Molecular recognition of an Asgard oxidoreductase domain by a minibinder

A site that combines exposed strand backbone, nonpolar side chains and an acidic loop poses a mixed problem: a partner must cover hydrophobic surface without stranding polar groups away from water. Here such a site lay on a pyruvate/ketoisovalerate oxidoreductase catalytic domain-containing protein from the Asgard group.

Target sequence: MNLVRTEIKIAGYGGHGVITLGKLIVVTAIKYGKEFSAAQSESYGAAARGGACWTDVILDNESQEIDYPMTLSGSVDFAIFFTNAAVERYAQDLKKDKGKIIYDPESIDEIIQGFNQLAYSIPAQKLAQEIVHNRLTANVVMFGAFCAITNIFEKEIGLNCVKENVPKNMISDNIHAFNVGYEYALKLKQDNERN

Starting minibinder, 78 residues: MTEEEEDELIEYLLPRIARLRRLALRPNPAYRRVTAFMRDRKSGHLFRRVAEVDGDYINLEVTNLNTGKVKRRRVPIH

A model of the two together, with the target as the first chain:
């Protein structure tokens, strides 16, 4: 493996399933992937009131323990944003020239020009509504897209995590959501001429 | 992994998760909960460690996910 420490920031509102999306990444890494350790730091403010919500996910493939369980400014490898406020507050935390932004355009007008980040527009809420026919699956659409874009996990590893860690009555819809997000993002990568 | 080895590892992990949570604190703290997973290389067992703010205290929990053993501790936040 070439990665030692991977820093992931997820931000939006509580209704976007931000904390749950972070938990899916951590569990995938720990139970189904080859990662040795992971940590998640969570904010609950948004969940209680419907306001801003964020989580940091740290993956480490060499150390048994995470010494610093939060993202560092300028060191974020991957970000997932659901709101303009999340972009405005956290986009500068991404690694220059290497950090990747995954965002839902439903609530985000544009990624501010002047960042040397590779940005991927994933309409997760729209895909959940229109293709999956279950808007509650938008976070799993985004998780599928995350897996395709980052290539941290094999597709089957991420899909197994979904099957085992979403509510039983939503397993079928969330399998569909994962695949929709994964395939959309894979096609976007293939069509993307930026390197 | 023997029960004694398991107990020793859990007692080692409990205060370490509290330190990770305190590192996340700021004058206007944004984080309320830290969860960290560690796989013990000797046993292969997976440990889940949680530190969560509860008023003036931090609630600590360590779970061995392979055996189901759980230990909890409550410490002052300061």
């Amino acid at each position: 493996m070439n990665l030692v420490r991977t820093e992931i920031k997820i931000a939006g509102y509580g209704g976007h399933g931000v904390i749950t999306l972070g938990k899916l990444i951590v569990v995938t890494a720990i139970k189904y992937g080859k990662e040795f350790s992971a940590a998640q730091s969570e904010s609950y403010g948004a969940a209680a009131r419907g306001g801003a919500c964020w989580t940091d996910v740290i993956l480490d493939n060499e150390s048994q323990e995470i010494d610093y369980p939060m993202t560092l400014s300028g060191s974020v490898d991957f970000a997932i944003f659901f709101t303009n406020a999340a972009v405005e507050r956290y986009a500068q935390d991404l690694k220059k020239d290497k950090g990747k932004i995954i965002y839902d355009p439903e609530s985000i007008d544009e990624i501010i020009q002047g960042f040397n980040q590779l940005a991927y527009s994933i309409p997760a809420q729209k895909l959940a509504q229109e293709i999956v026919h279950n808007r509650l699956t938008a976070n799993v659409v985004m998780f599928g897209a995350f897996c395709a874009i980052t290539n941290i996990f094999e597709k089957e590893i991420g899909l197994n995590c979904v099957k085992e860690n979403v509510p039983k009555n939503m397993i079928s819809d969330n399998i569909h959501a994962f695949n929709v997000g994964y395939e959309y993002a894979l096609k976007l990568k293939q069509d993307n001429e930026r390197n | 992994m023997t029960e004694e080895e398991e107990d020793e590892l859990i007692e080692y992990l409990l205060p370490r998760i509290a330190r990770l949570r305190r590192l996340a604190l700021r004058p206007n703290p944004a984080y309320r909960r830290v969860t960290a997973f560690m796989r013990d290389r000797k046993s292969g067992h997976l440990f889940r460690r949680v530190a969560e703010v509860d008023g003036d205290y931090i609630n600590l929990e360590v779970t061995n996910l392979n055996t189901g053993k759980v230990k909890r501790r409550r410490v002052p936040i300061h």

All structures and effects on binding came from computational prediction, not laboratory measurement. The binder's first strand paired with the target backbone at Ala38, Gln40 and Glu42, while its first helix rested on target Asp67, Pro69 and Met70. Each design was made from, and compared with, the best so far, called the parent.

1. The binder bearing Arg32Gln/Val34Thr was predicted to engage the target about as tightly as the parent. On the first strand, Gln32 kept the backbone pairing with target Glu42 and added packing and a hydrogen bond to Tyr44. Thr34 still lay against target Pro69, and hydrogen-bonded to Ser41 where valine had packed. Binder Leu46 lost its packing on target Ile30. The new polar bonds may only have repaid their desolvation cost, and the parent stayed.

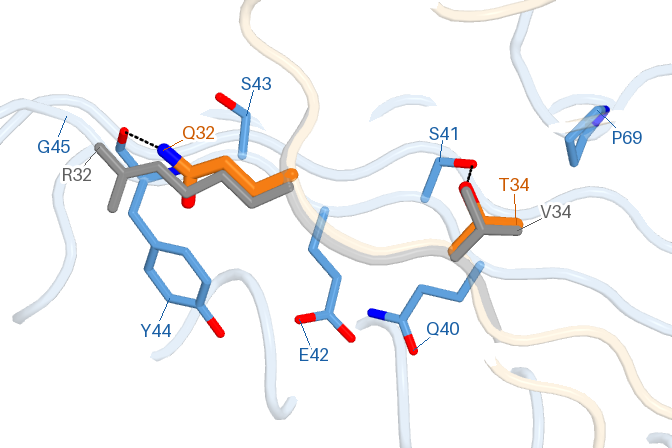
Arg32Gln/Val34Thr near target Ser41, Glu42, Tyr44 and Pro69, with old side chains gray, new ones orange and target residues blue. Only one of the repeated predictions is pictured each time, with dashes for its possible hydrogen bonds; the text goes by what most predictions agree on, which may be fewer bonds.

2. For the Arg16Asn/Phe37Lys variant, binding was expected to be far weaker than the parent's. No reliable complex emerged. Helix residue Arg16 had lacked a steady contact, whereas Phe37 had covered target Val26 and Ile30 and paired with the Ala38 backbone. A charge on that nonpolar patch was the likelier cause, though neither swap was tested alone.

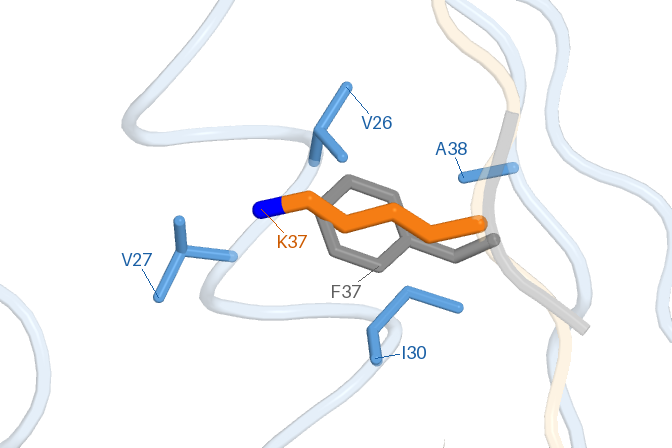
Phe37Lys with target Val26, Ile30 and Ala38.

3. Under Tyr31Arg/Arg39Ala, the computed affinity moved downward. Loop residue Tyr31 had nestled among target Ser41, Trp54, Asp56 and Met70, hydrogen-bonding to Asp56. Arginine formed a salt bridge with Asp56 but packed only against Met70, perhaps a poor exchange for the ring. Ala39 also surrendered a hydrogen bond to the target's Ile30 backbone, so either loss could have mattered.

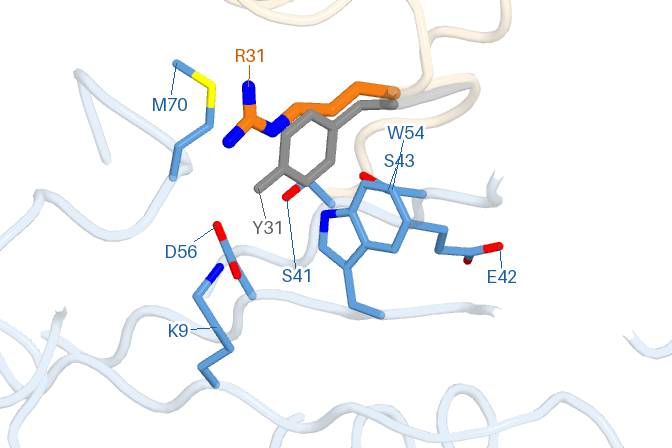
Tyr31Arg with target Ser41, Trp54, Asp56 and Met70.

4. The Ala24Asn/Glu52Leu variant, modelled with the target, seemed little different as a binder. Asn24 leaned on target Met70 from the helix as alanine had, and position 52, on the second strand, made no steady contact with either side chain. The parent was retained.

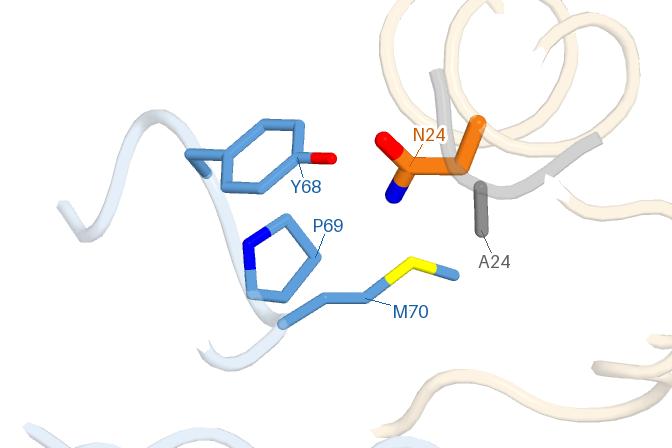
Ala24Asn beside target Tyr68, Pro69 and Met70.

5. When Leu46Tyr/Glu52Leu was examined, predicted binding was diminished. On the second strand, Tyr46 kept leucine's contact with target Ile30 and hydrogen-bonded to its backbone, while binder Arg39 lost its own bond there. Binder Ala30 and Val34 lost contacts with target Ser43 and Ser41, although Arg41 gained a backbone bond to target Gln64. Since Leu52 again had no steady contact, the bulkier tyrosine may have unsettled the interface.

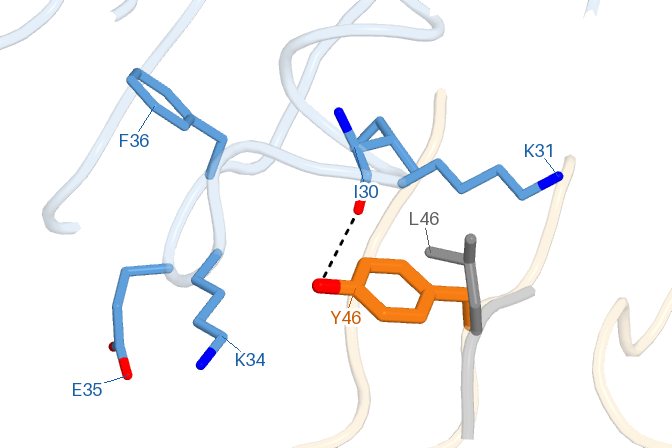
Leu46Tyr near target Ile30, Lys31 and Lys34.

6. Arg33Lys/Arg39Leu was expected to weaken binding. Lys33 preserved the pairing and packing with target Glu42 but brought its charge near target Lys23. Leu39 gave up the hydrogen bond to target Ile30 and only grazed Gln64, and binder Val34 slipped off target Ser41. Repulsion and lost contacts were both plausible causes.

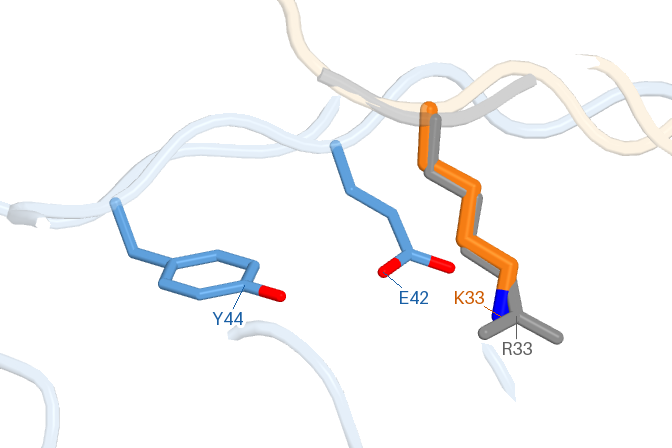
Arg33Lys with target Glu42 and Tyr44.

7. The binder bearing Arg32Lys/Arg33Ile engaged the target, by computation, about as tightly as the parent. Both positions kept their backbone bonds to target Glu42, and Ile33 packed against it as arginine had. Recognition here seemed to rest largely on the main chain, which strand-favoring isoleucine could support. Neither swap was kept.

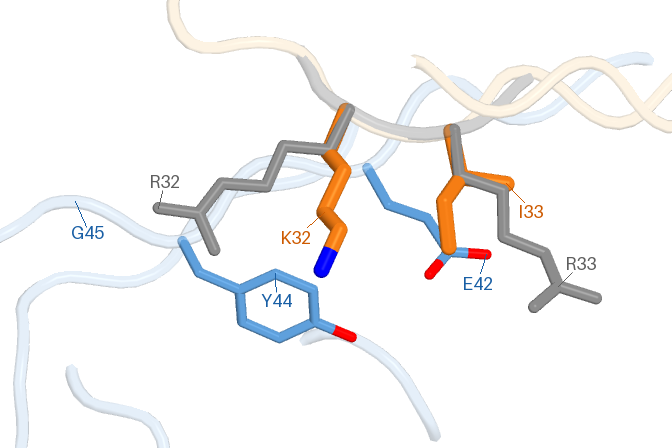
Arg32Lys/Arg33Ile with target Glu42, Tyr44 and Gly45.

8. For the Tyr31Lys/Arg41Ser variant, the expectation was weaker binding than the parent's. Lys31 held none of tyrosine's contacts. Its neighbor Ala30 let go of target Ser43 and Trp54, and Arg32 of target Glu42, suggesting that the ring had anchored this loop. However, Ser41 also forfeited arginine's hydrogen bonds to target Glu62 and Gln64, so the blame could not be apportioned.

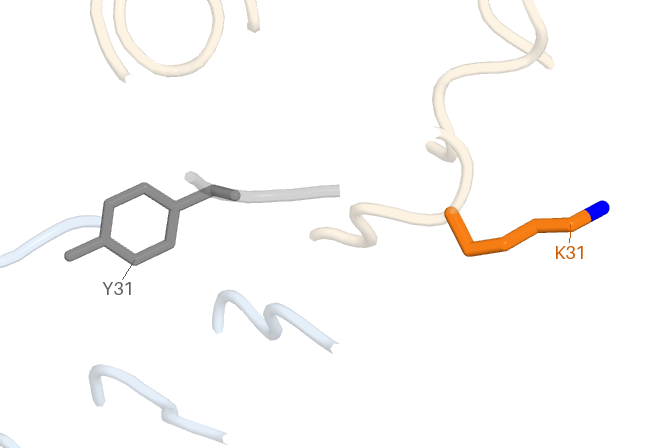
Tyr31Lys, with the old binder laid onto the new pose and no target residue near enough to draw.

9. Under Val34Arg/Ala36Asn, the predicted affinity fell sharply. Arg34 kept valine's contacts with target Ser41 and Pro69 and reached Met70. Asn36 stayed on target Ala39 and added a hydrogen bond to the Ile66 backbone. Yet binder Leu20 and Ala24 lost their packing on target Pro69 and Met70, respectively, as though the larger strand side chains had wedged the helix away.

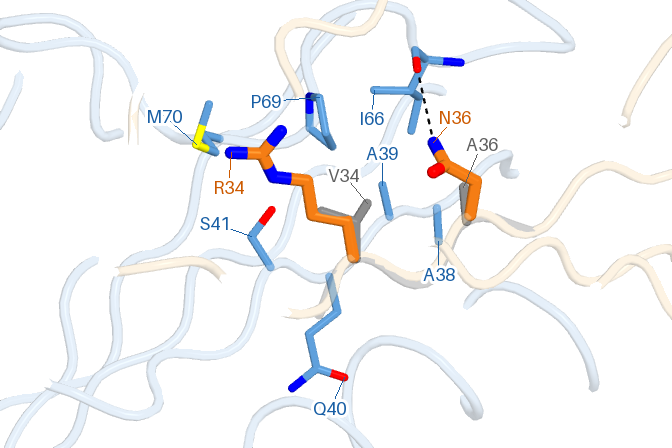
Val34Arg/Ala36Asn with target Ala39, Ser41, Ile66, Pro69 and Met70.

10. Modelled in the complex, the Pro27Ala/Met38Gln variant appeared to be a stronger binder, and it became the parent. Ala27 brushed target Tyr68 and Met70, where proline had made no steady contact. Gln38 traded methionine's packing on target Gln64 for light contact with Ser37, Gln64 and Glu65. Binder Ala30 and Val34 lost contacts with target Ser43 and Ser41. These changes did not explain the gain, though alanine may have suited the helix, and glutamine its polar surroundings.

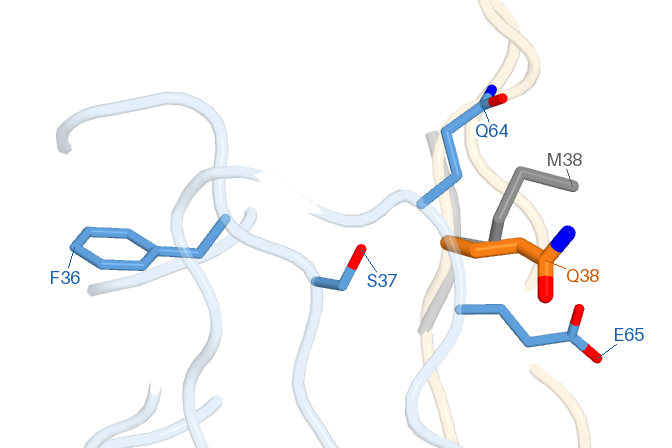
Met38Gln with target Ser37, Gln64 and Glu65.

11. Next Arg16His/Arg21Met was examined, and computed binding was enhanced, so both helix swaps were carried forward. In the parent, Arg16 had formed a salt bridge with target Glu65, which His16 replaced with a hydrogen bond. Position 21 had no steady contact before or after. Binder Ala30 regained its bond to target Ser43 and Arg33 gained a salt bridge with target Glu42, while Arg41 lost its bond to target Glu62. The benefit may thus have been indirect.

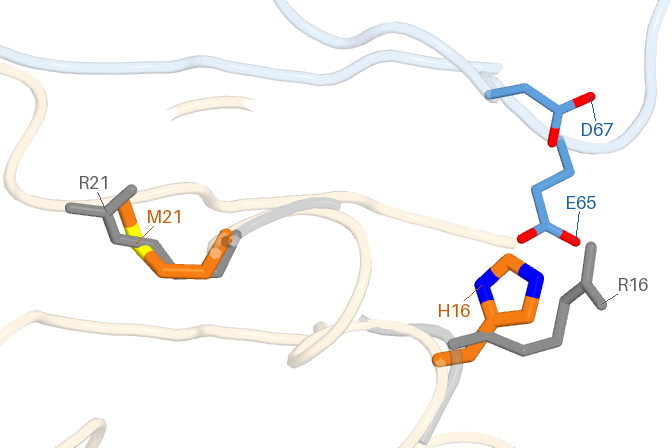
Arg16His/Arg21Met with target Glu65 and Asp67.

12. Leu23Glu/Arg41Glu was expected to leave binding much as it was. Glu23, like leucine, skimmed target Asp67, Tyr68 and Met70 from the helix. Glu41 still lay against target Gln64, although binder His16 lost its bond to target Glu65. Both swapped positions apparently tolerated an acid, but the parent stayed.

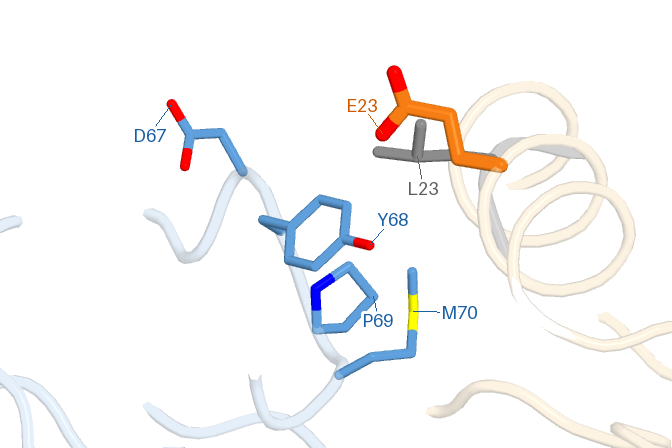
Leu23Glu near target Asp67, Tyr68 and Met70.

13. The binder bearing Phe37Tyr/Arg39Asn was predicted to hold the target about as tightly as the parent. Tyr37 preserved the packing on target Val26 and Ile30 and the pairing with Ala38, consistent with either aromatic ring serving. Asn39 exchanged the bond to target Ile30 for a backbone hydrogen bond with Gln64, so arginine seemed dispensable there. Neither swap was adopted.

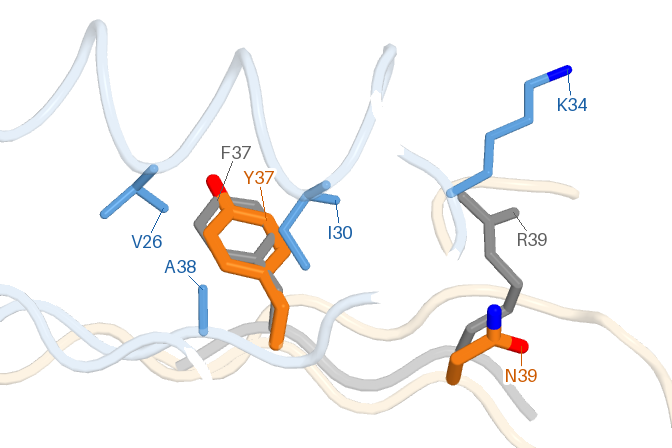
Phe37Tyr/Arg39Asn with target Val26, Ile30, Lys34 and Ala38.

14. For the Asp40Glu/Leu46Ile variant, expected binding was on par with the parent's. Neither acid at position 40 touched the target steadily. Ile46 settled against target Ile30, which the parent's leucine only grazed, but the closer fit brought no evident advantage and was not kept.

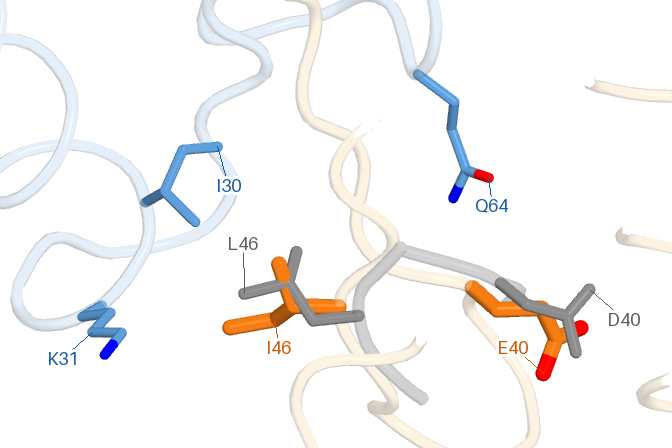
Asp40Glu/Leu46Ile with target Ile30, Lys31 and Gln64.

15. Under Leu23Ile/Leu46Ile, the modelled affinity hardly moved. The isoleucines turned glancing contacts into packing, Ile23 on target Tyr68 and Ile46 on target Ile30. Added nonpolar contact at these positions apparently counted for little, and the parent stood.

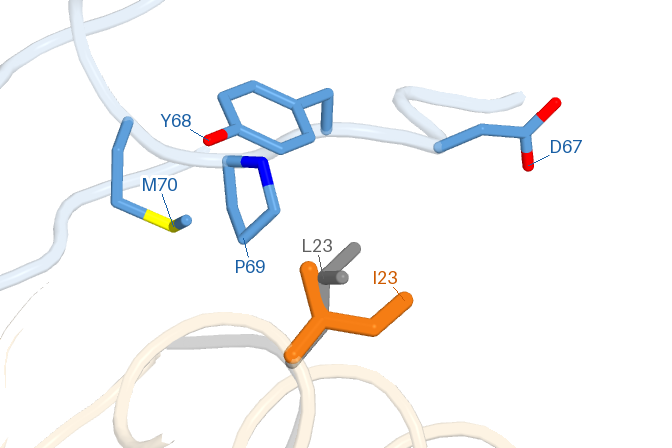
Leu23Ile near target Asp67, Tyr68 and Met70.

The best overall was design 11, which carried Arg16His/Arg21Met/Pro27Ala/Met38Gln. It was predicted to bind far better than the starting binder, through a confidently modelled interface.

Final sequence: MTEEEEDELIEYLLPHIARLMRLALRANPAYRRVTAFQRDRKSGHLFRRVAEVDGDYINLEVTNLNTGKVKRRRVPIH

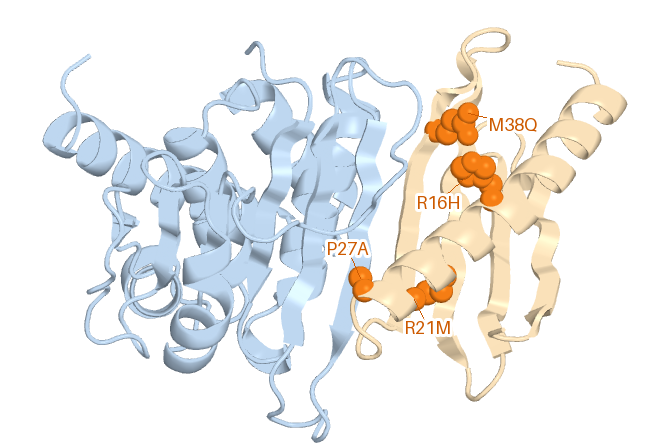
The final complex, with the target pale blue, the binder pale orange and side chains that differ from the start as orange spheres.

The predictions favored a binder strand, residues 32 to 37, paired with target Glu42, Gln40 and Ala38 and held by an aromatic ring at each end. These were Tyr31 against target Trp54, Asp56 and Met70, and Phe37 or Tyr37 against target Val26 and Ile30. Small residues at binder positions 34 and 36 seemed to let Leu20 and Ala24 reach target Pro69 and Met70. Ala27 with Gln38, and His16 with Met21, were favored as pairs, while binder positions 23, 32 and 40 tolerated change.

Although every swap came with a partner, the predictions argued against positive charges in place of the binder's two rings, bulk at 34 and 36, tyrosine at 46 and, less clearly, nonpolar residues at 39. New contacts did not raise predicted affinity when the aromatic or helix packing was lost along the way.